# Substitutions in a nanobody against a DM2 domain-containing protein

The target is a DM2 domain-containing protein from a candidate division WOR-3 bacterium.

Target sequence: MPRGQALMNRTVKLTEAMQPVFGPGKTIKVRDINKKLWAYIKKHKLMSGEGPLMKRTIKLTPELQALMGKKVSVKVGEMMKLLWKYINANKLF

Starting nanobody, numbered sequentially along the chain: QVQLQESGGGLVQAGGSLRLSCAASGTDFIIFLMGWYRQAPGKEREFVAAIIDEDFTNYADSVKGRFTISRDNAKNTVYLQMNSLKPEDTAVYYCAVYLFRASRARLERYWGQGTQVTVSS

The two are predicted to dock like this:
């Protein structure tokens, strides 16, 4: 059994600002955060650039800017860091 | 601790196929990018393929159309289906993951131990 599954079943509280990206409701499981985020990115065609995925950029919609800061775009790794900084700063996990 | 276990390597004739697997295990992490690199004798480790979630993929030009990366998020496992293998694909193949320690918002990269793929002419 993978040792990371216990973390993936834990929940994160959803702020109102998170709902346009992560769906309605008061909580979401950790395993679903990545799924919902990347589905949103795909739906709105936010990834651009060529080459390594980590060096590609994500255009920040107003909904993502509410979570990640007022930037036009960020690199893939930075986006993930900013999301989890928002979650931790607001004591959602 | 994050542990990566590759499997599926071996000896195969040119034109053949192999499927590599890499399972990630451990606690207190979230995997967002999984990928494969390879290293032939006397050469630098080079990128092969990567995947974020199930939809965002990238391939080295040398393997496009022949290799397919996929992943099972429930099992934290990434796969590399290698078709139409050539002798130049001979290398040790390494699994790699980028993950976060959720409580620290910290990006970390981990490597597996490698699995040998040998393609005979």
């Amino acid at each position: 059994m993978p040792r990371g599954q216990a973390l993936m079943n834990r929940t994160v509280k959803l702020t109102e600002a998170m709902q346009p990206v992560f769906g309605p409701g008061k909580t979401i499981k950790v395993r679903d955060i990545n799924k919902k985020l990347w589905a949103y990115i795909k739906k709105h065609k936010l990834m651009s650039g060529e080459g390594p995925l980590m060096k590609r950029t994500i255009k920040l919609t107003p909904e993502l800017q509410a979570l990640m800061g007022k930037k036009v775009s960020v690199k893939v790794g930075e986006m993930m860091k900013l999301l989890w900084k928002y979650i931790n700063a607001n004591k959602l996990f | 601790q994050v542990q990566l276990q590759e499997s599926g390597g071996g000896l195969v004739q040119a034109g053949g196929s192999l499927r590599l697997s890499c399972a990630a295990s451990g606690t207190d992490f979230i995997i967002f990018l999984m990928g494969w690199y390879r290293q032939a004798p006397g050469k630098e480790r080079e990128f092969v393929a990567a995947i974020i979630d199930e939809d965002f993929t990238n391939y080295a030009d040398s393997v496009k159309g022949r290799f397919t990366i996929s992943r099972d998020n429930a099992k934290n496992t990434v796969y590399l289906q290698m078709n139409s293998l050539k002798p130049e694909d001979t290398a040790v193949y390494y699994c790699a993951v980028y993950l976060f320690r959720a409580s620290r918002a910290r990006l970390e990269r981990y490597w597996g131990q490698g699995t040998q793929v040998t393609v005979s002419s």

Every structure and effect described here comes from a computational prediction, not from a measurement.

## The CDR loops and the target's helices

The first candidate carries F100Y, and its computed binding goes down. In the starting design, Phe100 of CDR3 rests against the target's Met80 and Lys81. Tyrosine instead meets target Trp84 and hydrogen-bonds to Asn88, while the hydrogen bonds of binder Asn58 also rearrange. The added hydroxyl may draw the ring toward a polar partner at the expense of useful nonpolar contact.

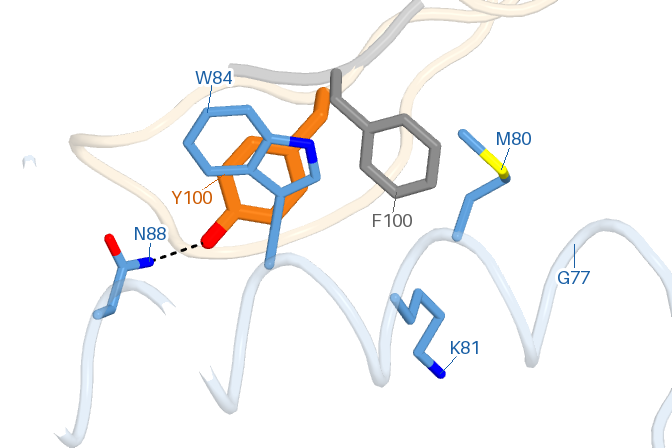
F100Y beside target Met80, Lys81, Trp84 and Asn88, with the old side chain in gray, the new one in orange and target residues in blue. Only one of the repeated predictions is pictured each time, with dashes for its possible hydrogen bonds; some don't hold up in repeat predictions, and the text doesn't count them.

With G26Y/I52G, predicted binding is weaker than for the starting design. Tyr26 in CDR1 keeps the backbone hydrogen bond to target Gly4 and adds contact with Gln5. In CDR2, glycine removes the side chain that lay against target Trp38 and Leu53, offering only a backbone hydrogen bond to Trp38. That lost hydrophobic contact is a plausible cause, although neither substitution is tested alone.

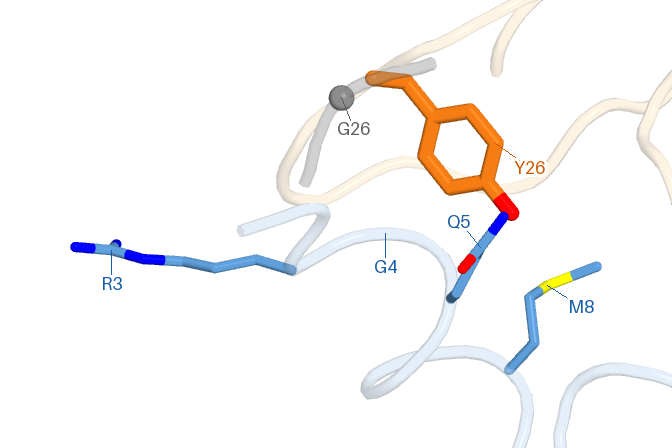
G26Y near target Arg3, Gly4, Gln5 and Met8.

L33V/F100Y gives a large predicted loss. Binder Leu33 normally touches target Leu53 and Met54, but this candidate cannot be placed reliably on the target, so its contacts are unknown. Since F100Y alone costs less, the shorter valine appears to add to the damage.

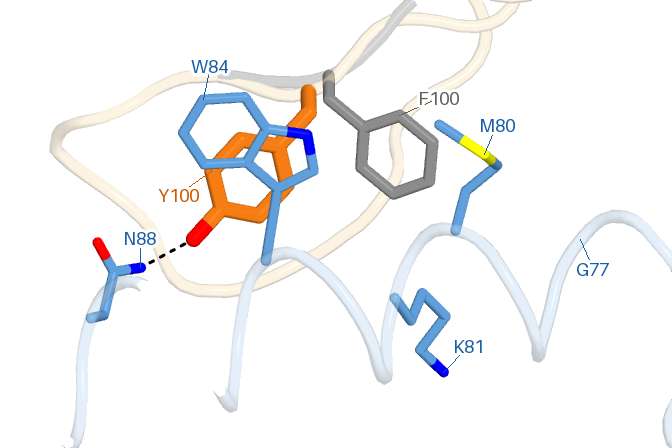
F100Y with target Met80, Lys81, Trp84 and Asn88.

F100L improves predicted binding. Leucine keeps the contact with target Met80 and trades Lys81 for Trp84, while binder Leu107 gains contact with target Gly77. The gain comes even though binder Ile31 loses its backbone hydrogen bond to target Asn34 and binder Ala102 leaves target Phe93. A compact, nonpolar side chain seems to fit this helix face better than either aromatic ring. This candidate becomes the current lead.

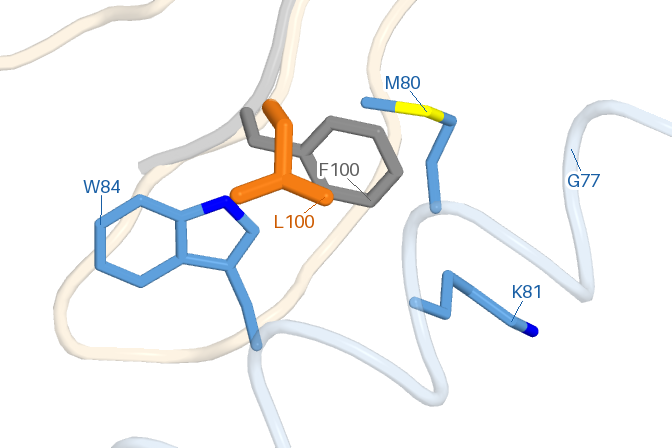
F100L among target Gly77, Met80, Lys81 and Trp84.

Adding R106T to the current lead leaves predicted binding essentially unchanged. Neither arginine nor threonine makes a lasting contact with the target from this CDR3 position, which probably explains why removing the charge matters so little. The substitution is not kept.

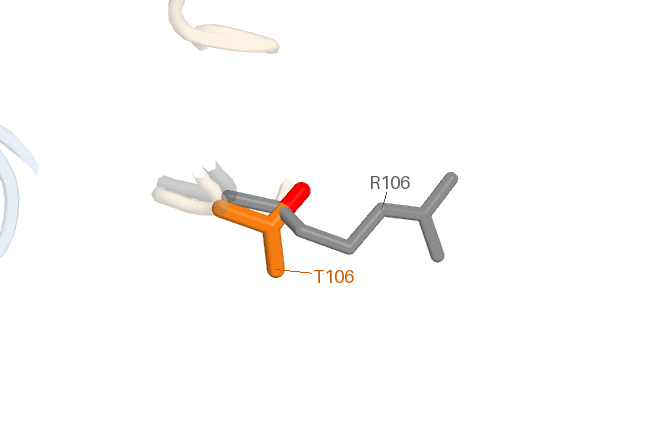
R106T, with no target residue near enough to be drawn.

## CDR2 and the surface around target Trp38

The F56W candidate is expected to be a weaker binder than the current lead. Tryptophan touches the same target residues as phenylalanine: Trp38, Ile41, Lys42 and Met47. The difference lies next door, where binder Asp53 loses contact with Trp38 and binder Asp55 loses both its packing and its salt bridge with Lys42. The larger ring may displace its neighbors without reaching anything new.

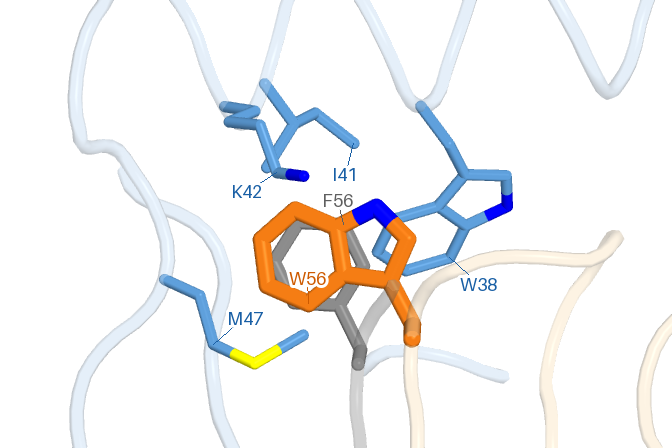
F56W against target Trp38, Ile41, Lys42 and Met47.

N58W makes little difference to computed binding. Binder Asn58 touches target Leu53 and hydrogen-bonds to Arg56 and the Gly51 backbone. Tryptophan gives up those bonds and spreads across target Trp38, Met47, Leu53 and Arg56, while other binder residues both gain and lose contacts. Broader packing seems only to offset what is surrendered, and the current lead keeps asparagine.

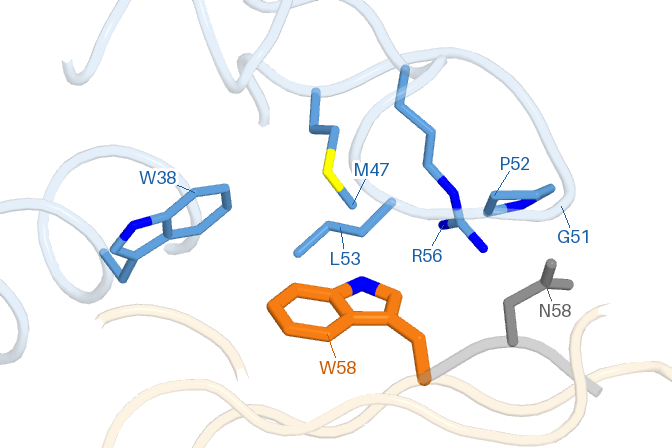
N58W with target Trp38, Met47, Gly51, Leu53 and Arg56.

Predicted binding is also about the same with N58S/A102Y. Serine stays against target Leu53 but lacks the hydrogen bonds of asparagine. In CDR3, Ala102 of the current lead touches target Trp84 and bonds through its backbone to Asn88; tyrosine preserves both interactions and extends to target Leu7 and Phe93. The substitutions could cancel or each be neutral, and the pair is not adopted.

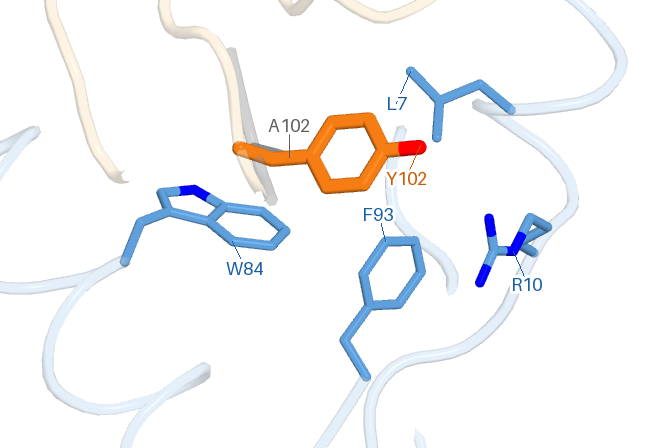
A102Y beside target Leu7, Arg10, Trp84 and Phe93.

## Loop contacts with target Asn34, Lys42 and Asn88

For F32N, computed binding holds roughly steady. Phe32 in CDR1 lies against target Met54 and Met80. Asparagine retains Met80 and hydrogen-bonds to target Asn34, while binder Leu107 picks up the contact with Met54. These replacements may compensate for the missing ring, but the current lead stays as it is.

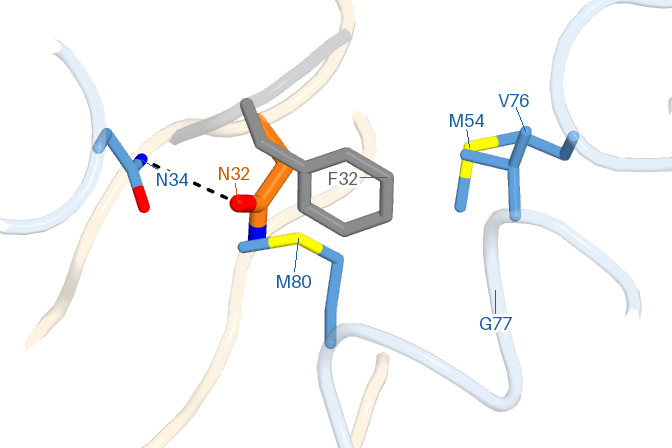
F32N among target Asn34, Met54, Val76 and Met80.

A102Y/S103H brings neither a clear predicted gain nor a loss. Tyr102 again reaches target Leu7 and Phe93, and histidine maintains the hydrogen bond from the binder's backbone at 103 to target Asn88. A backbone interaction can survive a change of side chain, as it does here. Neither pairing shows a net benefit from the extra reach of tyrosine, and this one is also set aside.

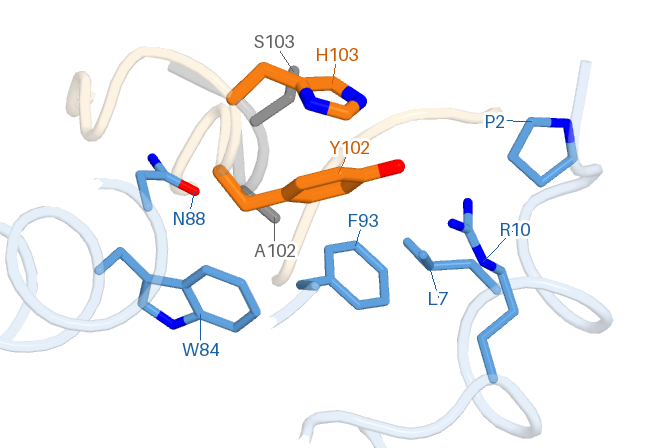
A102Y/S103H near target Leu7, Trp84, Asn88 and Phe93.

With I31W/D55E, predicted binding is effectively unchanged. Binder residue 31 only grazes target Asn34, whether it is isoleucine or tryptophan, so the added bulk finds no new partner. Glu55 reproduces the packing and salt bridge of Asp55 with target Lys42, suggesting that either acid can serve. Neither substitution is carried forward.

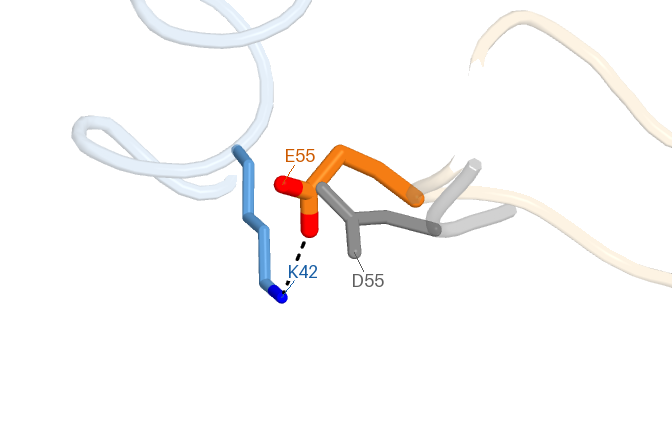
D55E next to target Lys42.

## CDR3 along the helix bearing target Trp84

L107F reduces predicted binding. Binder Leu107 contacts target Gly77 and Lys81, and phenylalanine adds Met54 and Met80. Elsewhere in the loop, however, the Ser103 backbone loses its hydrogen bond to target Asn88. Accommodating the ring may shift CDR3, so that richer contact at one position comes at a cost to the loop as a whole.

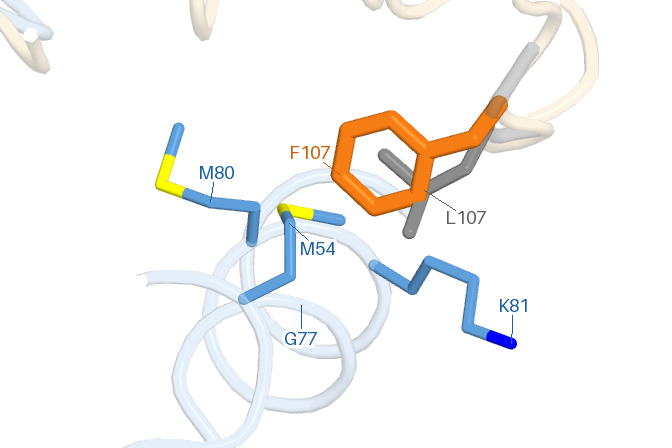
L107F against target Met54, Gly77, Met80 and Lys81.

Computed binding goes down for T27D/A105F. Binder Thr27 touches target Arg3, whereas aspartate finds no stable partner despite its complementary charge. Phe105 keeps the contacts of alanine with target Trp84 and Lys85 and adds Asn88, but the bond from binder Ser103 to Asn88 disappears, and binder Leu100 leaves target Met80. Crowding in CDR3 is a reasonable explanation, though it cannot be separated from the change in CDR1.

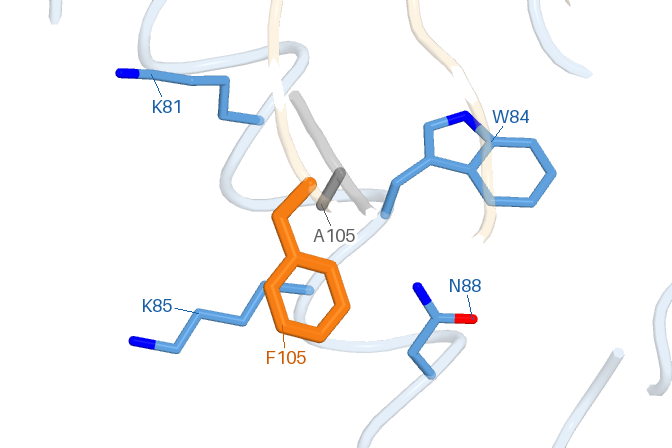
A105F beside target Lys81, Trp84, Lys85 and Asn88.

A102P/L107T yields a predicted gain. Proline keeps the contact with target Trp84 and the backbone bond to Asn88, and it also reaches Leu7 and Phe93. Threonine, like the leucine it replaces, meets target Gly77 and Lys81. In CDR1, Phe32 gains target Val76 and Gly77 and Ile31 recovers its bond to target Asn34, although binder Asn58 loses its bonds to target Gly51 and Arg56.

Tyrosine at 102 reaches the same target residues without a net gain, so those contacts alone are an unlikely explanation. Proline may stiffen the loop, or the smaller threonine may let CDR1 settle closer. Neither can be credited separately, and both join F100L in the current lead.

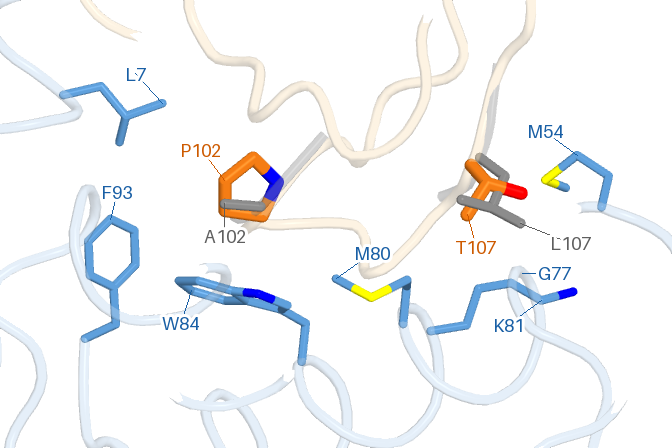
A102P/L107T with target Leu7, Gly77, Lys81, Trp84 and Phe93.

## The patches around target Leu53 and Lys85

Against this new lead, D28I/I52Q has weaker predicted binding. Ile28 turns a marginal contact with target Leu7 into a fuller one. Binder Ile52, however, lies against target Trp38, Leu53 and Val76, and glutamine retains only Trp38. Binder Thr27, Ile31 and Ala74 also lose interactions. Together with the earlier glycine, this suggests that position 52 needs a hydrophobic side chain, though both observations involve a second substitution.

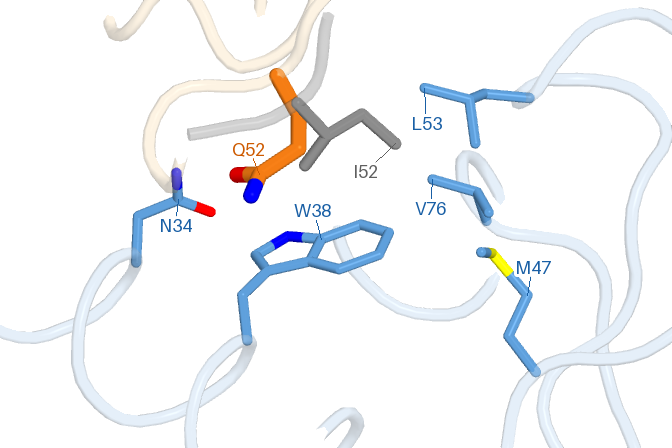
I52Q among target Asn34, Trp38, Leu53 and Val76.

A105D produces a predicted loss. Binder Ala105 sits against target Trp84 and Lys85. Aspartate keeps Lys85, without forming a salt bridge, and loses Trp84. It hydrogen-bonds to target Asn88, while the binder's Ser103 backbone ceases to do so. Both aspartate and phenylalanine at 105 thus engage Asn88 as that backbone bond vanishes, which suggests that alanine suits the site by staying out of the way.

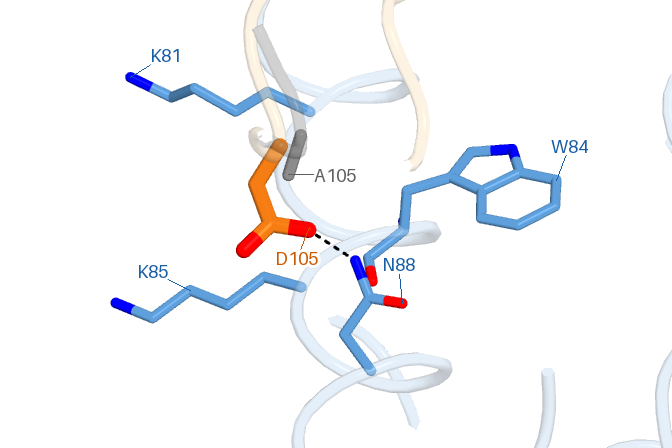
A105D near target Lys81, Trp84, Lys85 and Asn88.

The A50W/L100N candidate is expected to be a much weaker binder. Ala50 in CDR2 only brushes target Leu53, whereas tryptophan covers Met47, Pro52, Leu53 and Arg56 and bonds to the Gly51 backbone. Asn100 touches target Met80 and Trp84, where leucine in the current lead touches just Trp84. Meanwhile, CDR1 loses its interactions with target Asn34, Val76 and Gly77. The bulky tryptophan may tilt the binder, or the polar amide may be costly to bury against nonpolar residues; the contacts do not settle which.

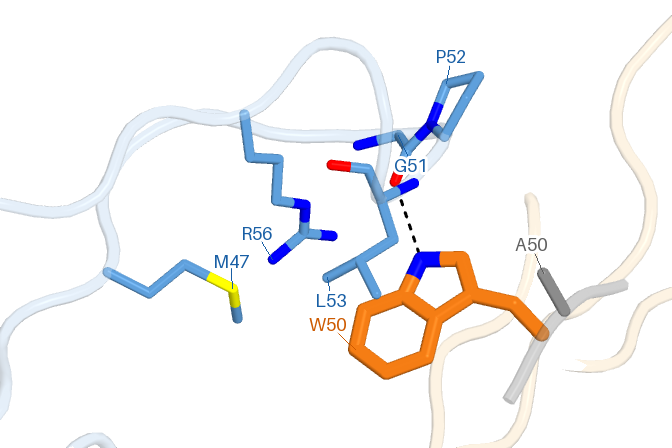
A50W against target Met47, Gly51, Pro52, Leu53 and Arg56.

With N58S alone, computed binding goes up. In the current lead, Asn58 touches target Leu53 and hydrogen-bonds to its backbone, and serine does the same. In the binder's framework, Phe47 gains contact with target Pro52, while Ala74 loses a backbone bond to target Gln5. The shorter side chain may allow a closer approach, although the contacts explain little.

Serine brings no net gain in the earlier pairing with A102Y, where it replaces an asparagine still bonded to target Gly51 and Arg56. Its value therefore seems to depend on the surrounding design. Here it is kept.

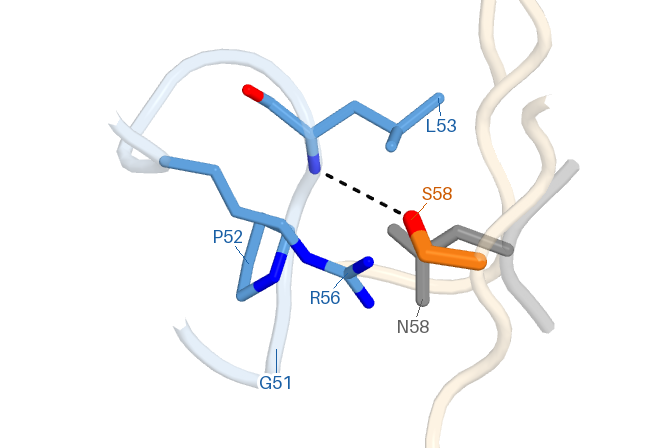
N58S beside target Gly51, Pro52, Leu53 and Arg56.

## The whole interface

The best design overall is N58S/F100L/A102P/L107T, whose predicted binding is much stronger than that of the starting nanobody and whose interface is modelled with confidence.

Final sequence: QVQLQESGGGLVQAGGSLRLSCAASGTDFIIFLMGWYRQAPGKEREFVAAIIDEDFTSYADSVKGRFTISRDNAKNTVYLQMNSLKPEDTAVYYCAVYLLRPSRARTERYWGQGTQVTVSS

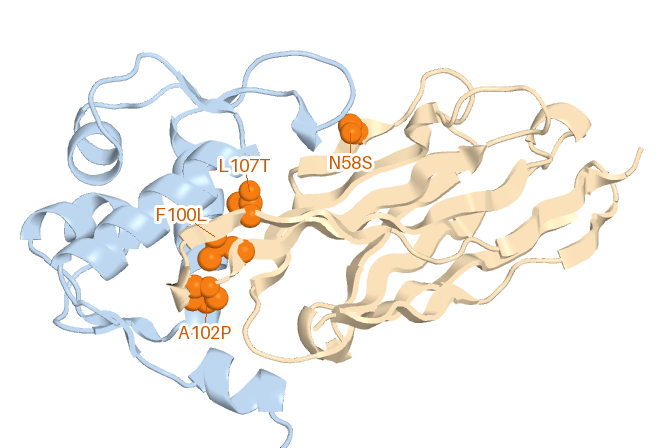
The final complex, with the target in pale blue, the binder in pale orange and the side chains of N58S/F100L/A102P/L107T as orange spheres.

The predictions favor a binder that covers two largely hydrophobic areas of this target. Around target Trp38 and Leu53, the binder's Leu33, Ile52 and Phe56 supply nonpolar contact, Asp55 supplies an acid for target Lys42, and a small serine at 58 bonds to the target backbone. Along the helix bearing target Trp84, the favored CDR3 side chains are compact: leucine at 100, alanine at 105, and proline at 102 together with threonine at 107. Backbone hydrogen bonds from binder positions 102 and 103 tie this loop to target Asn88. Binder Ile30, Phe32 and Tyr98 add further packing, while positions 31 and 106 appear tolerant of change.

The predictions disfavor tryptophan at binder position 56, tyrosine at 100, aspartate at 105 and phenylalanine at 107. With less certainty, because the evidence comes from paired substitutions, they also argue against shortening Leu33, removing hydrophobic character at 52 or 100, and adding bulk at 50 or 105. Every candidate that loses the bond from binder Ser103 to target Asn88 has weaker predicted binding, and none that introduces a larger aromatic ring improves it. On this surface, the predictions favor modest side chains that fit while leaving their neighbors' interactions largely intact.